The target was a DUF3786 domain-containing protein from Bacillota.

Target sequence: MVSLKTNLEAIEAMLYFWDATKDKEKVNEQFLNNLAELPVMKLVYDDEFTAESVRRILSGITNREPIRPANRKEGRFFNNNLWMLEDLSLTAEMAQPIKKLNLDALANELSQEFSQERKITVYFAPLHLEEVYVKPDALIINFFRLQPDFAGGVNVAGQPLLDYLTARLREMLG

Starting nanobody, numbered sequentially along the chain: QVQLVESGGGLVQVGGSLRLSCVVSGSIDDLDLIGWYRQAPGKRREMVADIIGDDYLDYAGSVKGRFTISRDNAKKTSYLQMNNVKPEDTGVYYCRLHVYRSYWGQGTQVTVSS

Co-folded model of the target and the binder:
Amino acid sequence: MVSLKTNLEAIEAMLYFWDATKDKEKVNEQFLNNLAELPVMKLVYDDEFTAESVRRILSGITNREPIRPANRKEGRFFNNNLWMLEDLSLTAEMAQPIKKLNLDALANELSQEFSQERKITVYFAPLHLEEVYVKPDALIINFFRLQPDFAGGVNVAGQPLLDYLTARLREMLG
Amino acid sequence: QVQLVESGGGLVQVGGSLRLSCVVSGSIDDLDLIGWYRQAPGKRREMVADIIGDDYLDYAGSVKGRFTISRDNAKKTSYLQMNNVKPEDTGVYYCRLHVYRSYWGQGTQVTVSS
């Protein structure tokens, strides 16, 4: 049986951050520390992109301090965040489809195709250059790669979100 | 206060070349995080080329190999060299500088005629 669930903790924190920062409300350092320490973020950190990267860049944005990214991953993360702040309606169009995402039908379909006992969490996270990370029991989608369509959904890499997820999950199971 | 002024736009034939400039004035250390964006009528503004951390140059797939971004920190000027232009390159081109927020220019029109 294939079991799927979504985890939006990082994106929920980011939506608060972008909204508060746009309104010039203070976002304290403990909130940023908690965000940087979320389980999904720890799954994707590497030598170039760390909890310190996340905390430092978001702190600079919300405190209106100049940011000097150390490398290309930090640079893309910085630019991605600024883009979200410039158009909160676009940001909402990107977020709404994943908030309503239901994977039950897909889990049933995959359970008929594969005999494995698997529990996979689908995460969305505020990443950088990478489109997706695949871990043994996690599929992590770069939120910044969501592209609103004309029908109230989103695409990733030119595919409707559900089709994209199905392809990636089949690759993980196969 | 930071101001960005684009120039060099105009009419260009398909397959031709054009060089855009963005002069930055005001209190700023460098252009290490400068980029070019464009907007065609009825479409969202999109990234064309960015200079991001570690001097990495990031290009939209549609312009890679044809366009080149550069900057001269001493002159506080960024350039976008547009080669082998196509009709889909038509639009208003904006430069964008990141500090803790984005600063935008007013834009320069590029029109590619067949």

All structures and outcomes described here were computed from models of the binding interface, not measured.

## Variant 1: Y100->R and S102->G

Two substitutions in the binder's CDR3, Y100->R and S102->G, greatly reduced predicted binding. Y100 had rested against target R64 and E65, and S102 had hydrogen-bonded to target E86. The variant could not be placed reliably, but losing that hydroxyl and putting a positive charge beside R64 were both plausible costs.

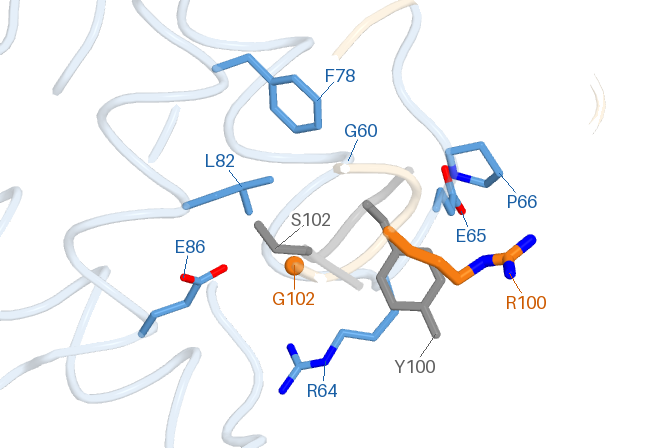
Y100->R and S102->G near target R64, E65 and E86, with old side chains gray, new ones orange and target residues blue. In every panel, a dashed line is a polar contact in that particular model; the text counts only contacts that most of the models share.

## Variant 2: G53->S and D58->N

Predicted binding also fell sharply with G53->S and D58->N in CDR2. In the parent, G53 shared a backbone hydrogen bond with target R72, and D58 formed a salt bridge with target R76. No dependable pose emerged, although neutral asparagine could not have kept that bridge.

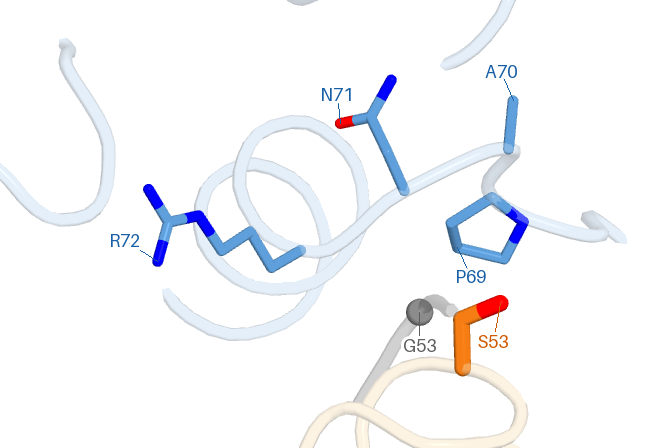
G53->S beside target P69, A70, N71 and R72.

## Variant 3: Y56->N and H98->N

Y56->N in CDR2 and H98->N in CDR3 improved predicted binding, and this variant became the parent. N56 still lay against target R72. N98 kept the contacts with target F78 and L82 and the hydrogen bond to target N79, though it no longer packed against N79. Elsewhere, binder G53 lost its bond to R72, and binder D54 left target N71. The smaller amides may have fitted better, but the contacts did not explain the gain.

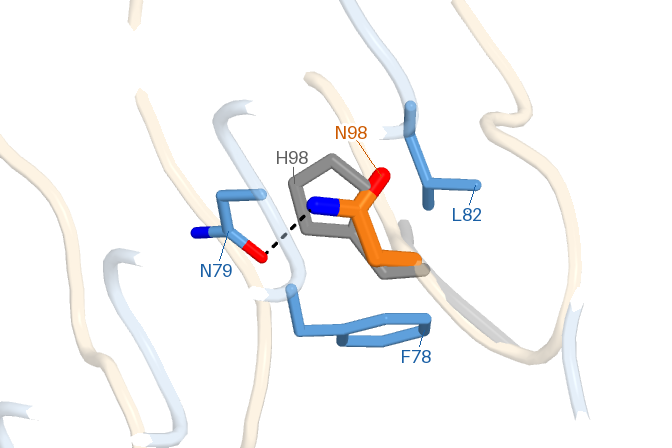
H98->N among target F78, N79 and L82.

## Variant 4: D29->S and V99->P

With D29->S in CDR1 and V99->P in CDR3, predicted binding improved, and both were carried forward. Position 29 had no stable target contact in either parent or variant. V99 had touched target P66 and formed a backbone hydrogen bond with target I67, whereas proline only grazed them. Binder S102 gained a backbone hydrogen bond to target E86, while binder R44 and N98 lost contact with target L90 and F78, respectively. Proline may have stiffened the loop usefully, but neither substitution was tested alone.

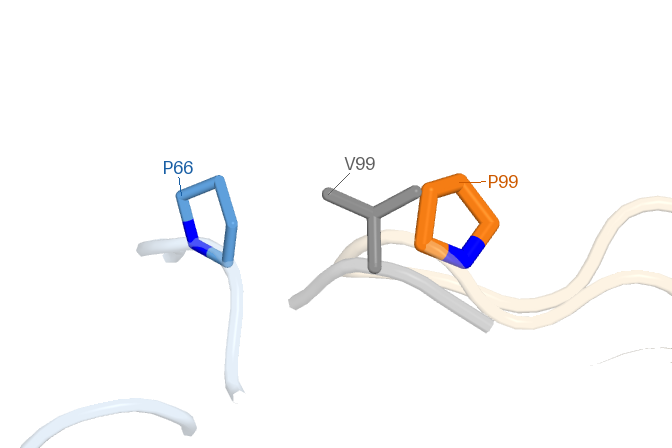
V99->P next to target P66.

## Variant 5: D32->I and Y100->T

Combining D32->I in CDR1 with Y100->T in CDR3 improved predicted binding and gave a new parent. Position 32 exchanged a salt bridge with target R68 for packing against it, while binder D54 took up a bridge to that arginine. T100 kept tyrosine's contacts with target R64 and E65 and added P66. The benefit may have come from extra packing that left R68's charge still paired.

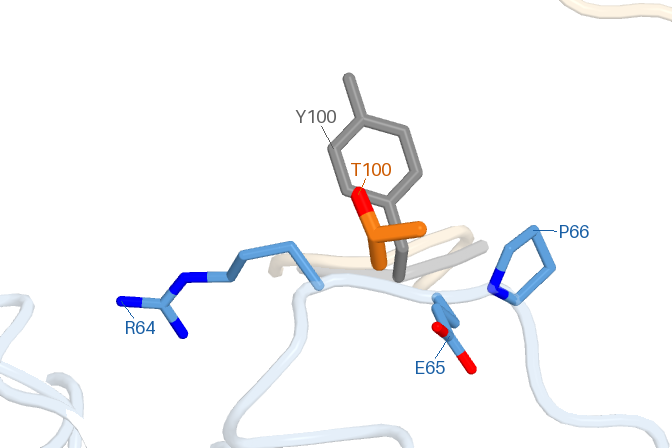
Y100->T against target R64, E65 and P66.

## Variant 6: D30->N and S102->V

D30->N in CDR1 and S102->V in CDR3 left predicted binding far below the parent's. D30 had formed a salt bridge with target R68, and S102 had bonded to target E86 through both backbone and side chain. The new pose was uncertain, so the missing charge and hydroxyl were only likely explanations.

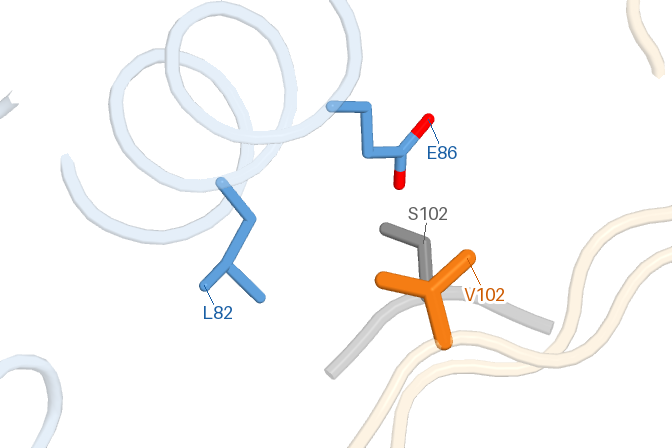
S102->V near target L82 and E86.

## Variant 7: N56->A and S102->L

N56->A in CDR2, together with S102->L in CDR3, strongly reduced predicted binding. Alanine kept contact with target R72 but lost N71. Leucine lay against target L82 and E86 without serine's hydrogen bonds, and binder R96 lost its bond to the backbone of target N79. New packing and a hydrogen bond from framework W104 to E86 apparently did not compensate.

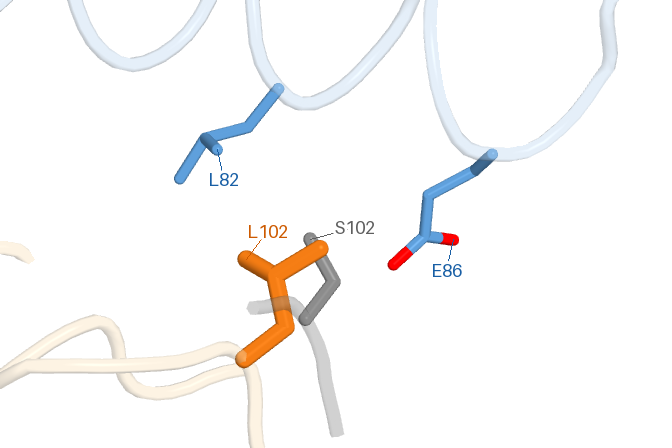
S102->L beside target L82 and E86.

## Variant 8: N98->H and T100->L

A large reduction in predicted binding followed N98->H and T100->L in CDR3. Leucine touched the same target residues as threonine. Histidine packed against target F78, N79 and L82 but lacked asparagine's hydrogen bond to N79. Binder Y37 and R96 made new bonds to N79, with R96 leaving its backbone and also pairing with target E86. Binder D50 lost its salt bridge to target R76. The larger ring may have disturbed this polar network, though leucine's share remained unknown.

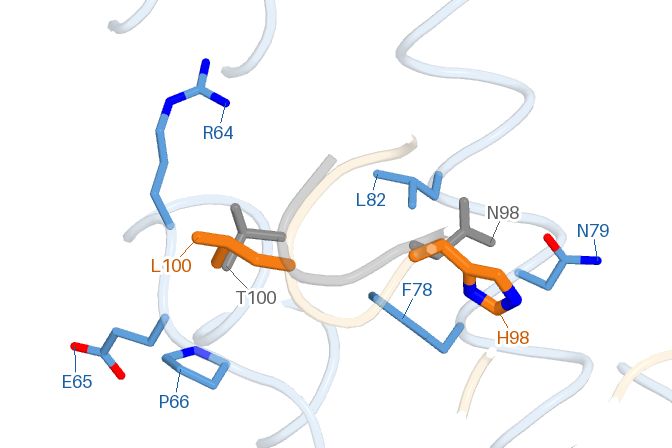
N98->H and T100->L with target R64, E65, P66, F78, N79 and L82.

## Variant 9: N56->Y and T100->P

Predicted binding was much reduced by N56->Y in CDR2 and T100->P in CDR3. Tyrosine retained target R72 but not N71, and proline merely brushed target R64, giving up E65 and P66. Binder R44 also lost target P148. The thinner packing seemed to outweigh new polar contacts from binder R96 and W104 to target E86.

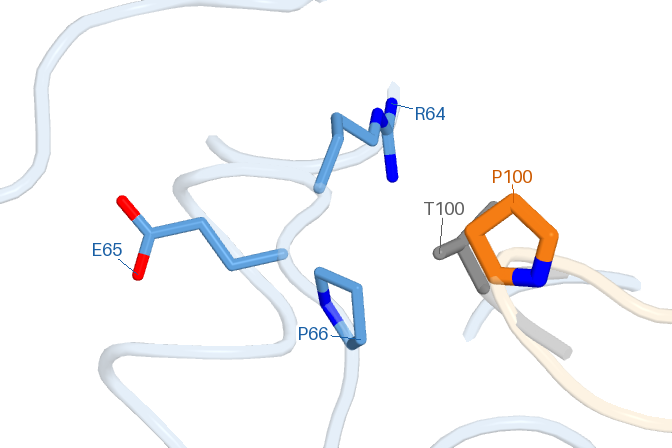
T100->P near target R64, E65 and P66.

## Variant 10: L33->E and L57->V

L33->E in CDR1 and L57->V in CDR2 markedly reduced predicted binding, and the nanobody adopted a different pose. L33 had covered target P69 and F78, whereas glutamate paired with target R76. Position 57 lost its backbone hydrogen bond to target R72. A charge was probably ill suited to the nonpolar patch that leucine had occupied.

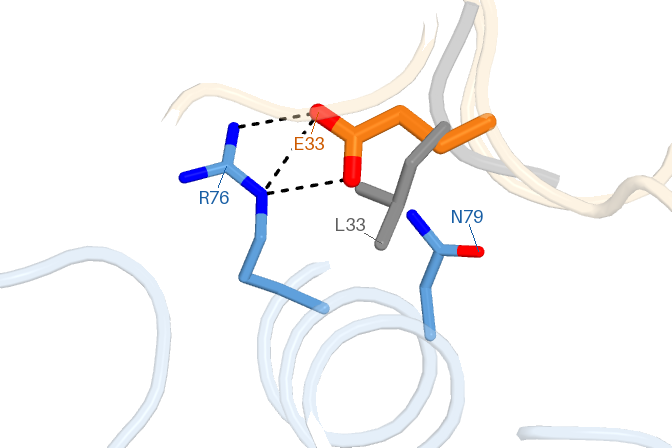
L33->E near target R76 and N79, with the parent superimposed on the new pose.

## Variant 11: I52->Q and T100->W

After I52->Q in CDR2 and T100->W in CDR3, predicted binding dropped steeply. I52 had sat against target R72 and G75, and T100 against target R64 through P66. Without a trustworthy pose, lost nonpolar packing at 52 and crowding at 100 remained conjectures.

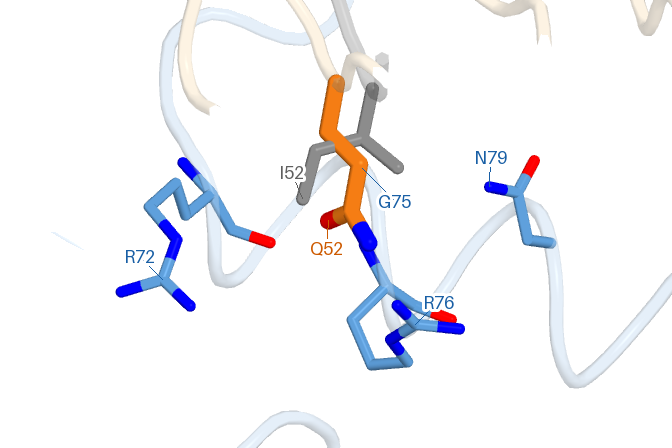
I52->Q among target R72, G75, R76 and N79.

## Variant 12: N56->L and S102->H

The pair N56->L in CDR2 and S102->H in CDR3 greatly reduced predicted binding. N56 had contacted target N71 and R72, and S102 had bonded to target E86. The new contacts could not be established, but histidine may have been too large to reproduce serine's bonding geometry.

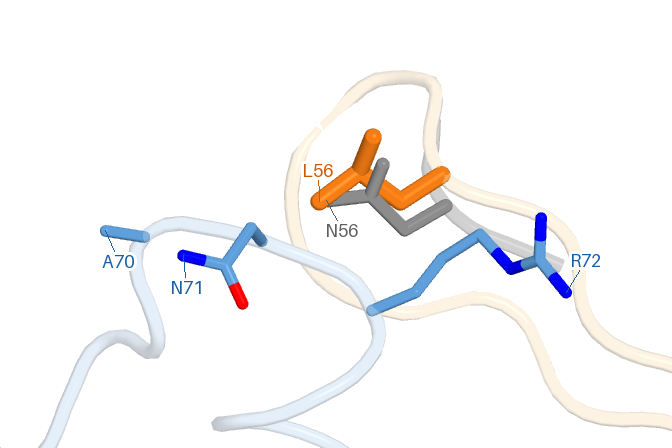
N56->L beside target A70, N71 and R72.

## Variant 13: G53->M and N98->E

Predicted binding was far lower with G53->M in CDR2 and N98->E in CDR3. G53 had only skimmed target P69, while N98 had bonded to target N79 and touched L82. No reliable complex was predicted. Methionine may have strained the loop, or glutamate may have buried an unpaired charge.

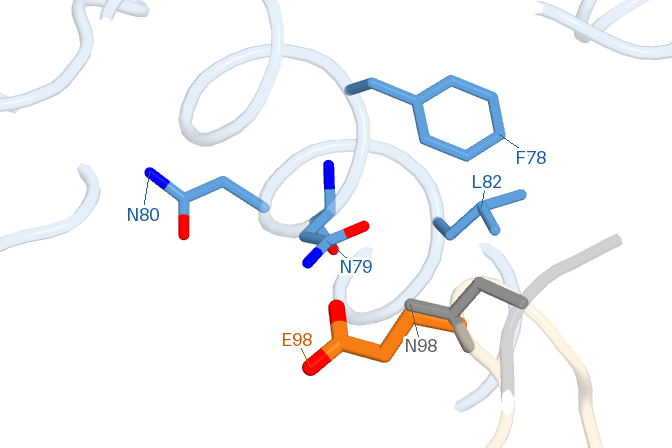
N98->E near target F78, N79, N80 and L82, with the variant superimposed on the parent's pose.

## Variant 14: D50->A and L57->R

D50->A and L57->R, both in CDR2, sharply reduced predicted binding and left the pose unresolved. Alanine removed the carboxylate that had paired with target R76 and hydrogen-bonded to target N79. L57 had bonded through its backbone to target R72, and an arginine there may have been repelled by this basic surface.

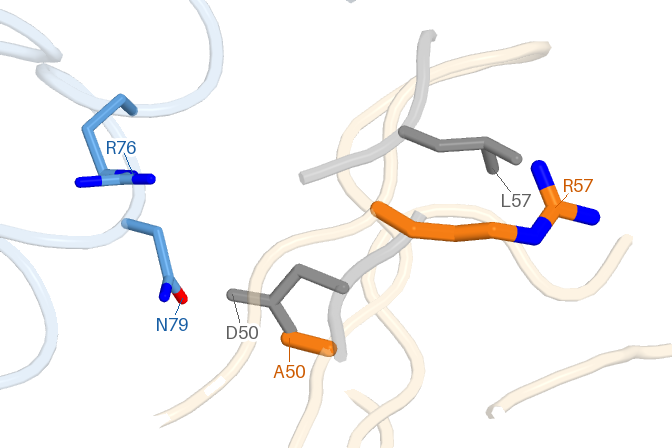
D50->A and L57->R with target R76 and N79.

## Variant 15: I32->E and S102->F

I32->E in CDR1 and S102->F in CDR3 brought a large reduction in predicted binding. E32 formed a salt bridge with target R68, but binder D54 lost its own. Phenylalanine lay against target L82, W83 and E86, sacrificing serine's hydrogen bonds, although binder W104 gained one to E86. Binder R44 and N56 lost target P148 and N71, respectively. As in variant 7, packing seemed a poor replacement for serine's polar contacts.

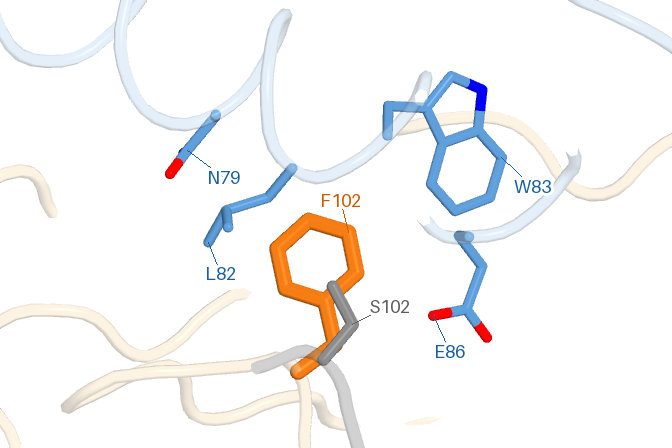
S102->F among target N79, L82, W83 and E86.

## The best design and what the predictions favored

Variant 5 was best overall, with predicted binding greatly improved over the start and a confidently modelled interface. It carried D29->S, D32->I, Y56->N, H98->N, V99->P and Y100->T.

Final sequence: QVQLVESGGGLVQVGGSLRLSCVVSGSISDLILIGWYRQAPGKRREMVADIIGDDNLDYAGSVKGRFTISRDNAKKTSYLQMNNVKPEDTGVYYCRLNPTRSYWGQGTQVTVSS

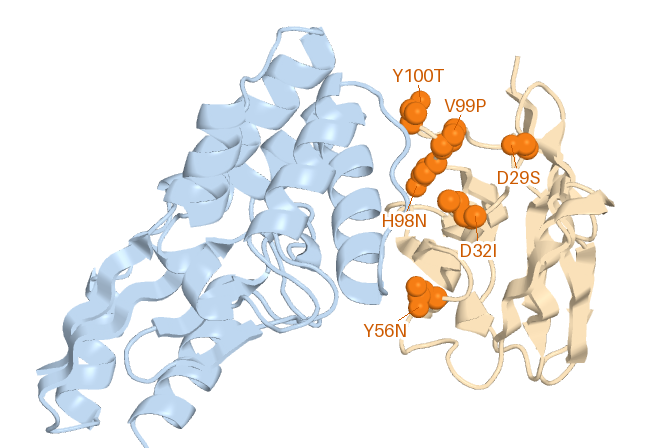
The final complex, with the target pale blue, the binder pale orange and side chains that differ from the start as orange spheres.

Because substitutions came in pairs, preferences at single positions were inferences. The predictions favored acidic binder residues facing the target's arginines: D30 and D54 at R68, D50 at R76, and D58 at R72 and R76. Nonpolar binder side chains lay alongside them, with I32 on target R68, L33 on P69 and F78, and I52 on R72 and G75. Framework Y37 and R45 covered target W83, and framework R44 reached target L90 and P148, though none of these was varied.

Elsewhere, the predictions favored compact polar binder residues: N56 against target N71 and R72, N98 bonding to target N79 alongside binder R96, T100 against target R64 through P66, and S102 bonding to target E86. Proline was accommodated at 99, but the variant carrying it at 100 fared poorly. Every variant that replaced S102 had much lower predicted binding, whether the replacement was smaller or larger. The predictions also argued against neutralizing D30, D50 or D58, making 33 or 52 polar, and putting larger side chains at 56, 98 or 100.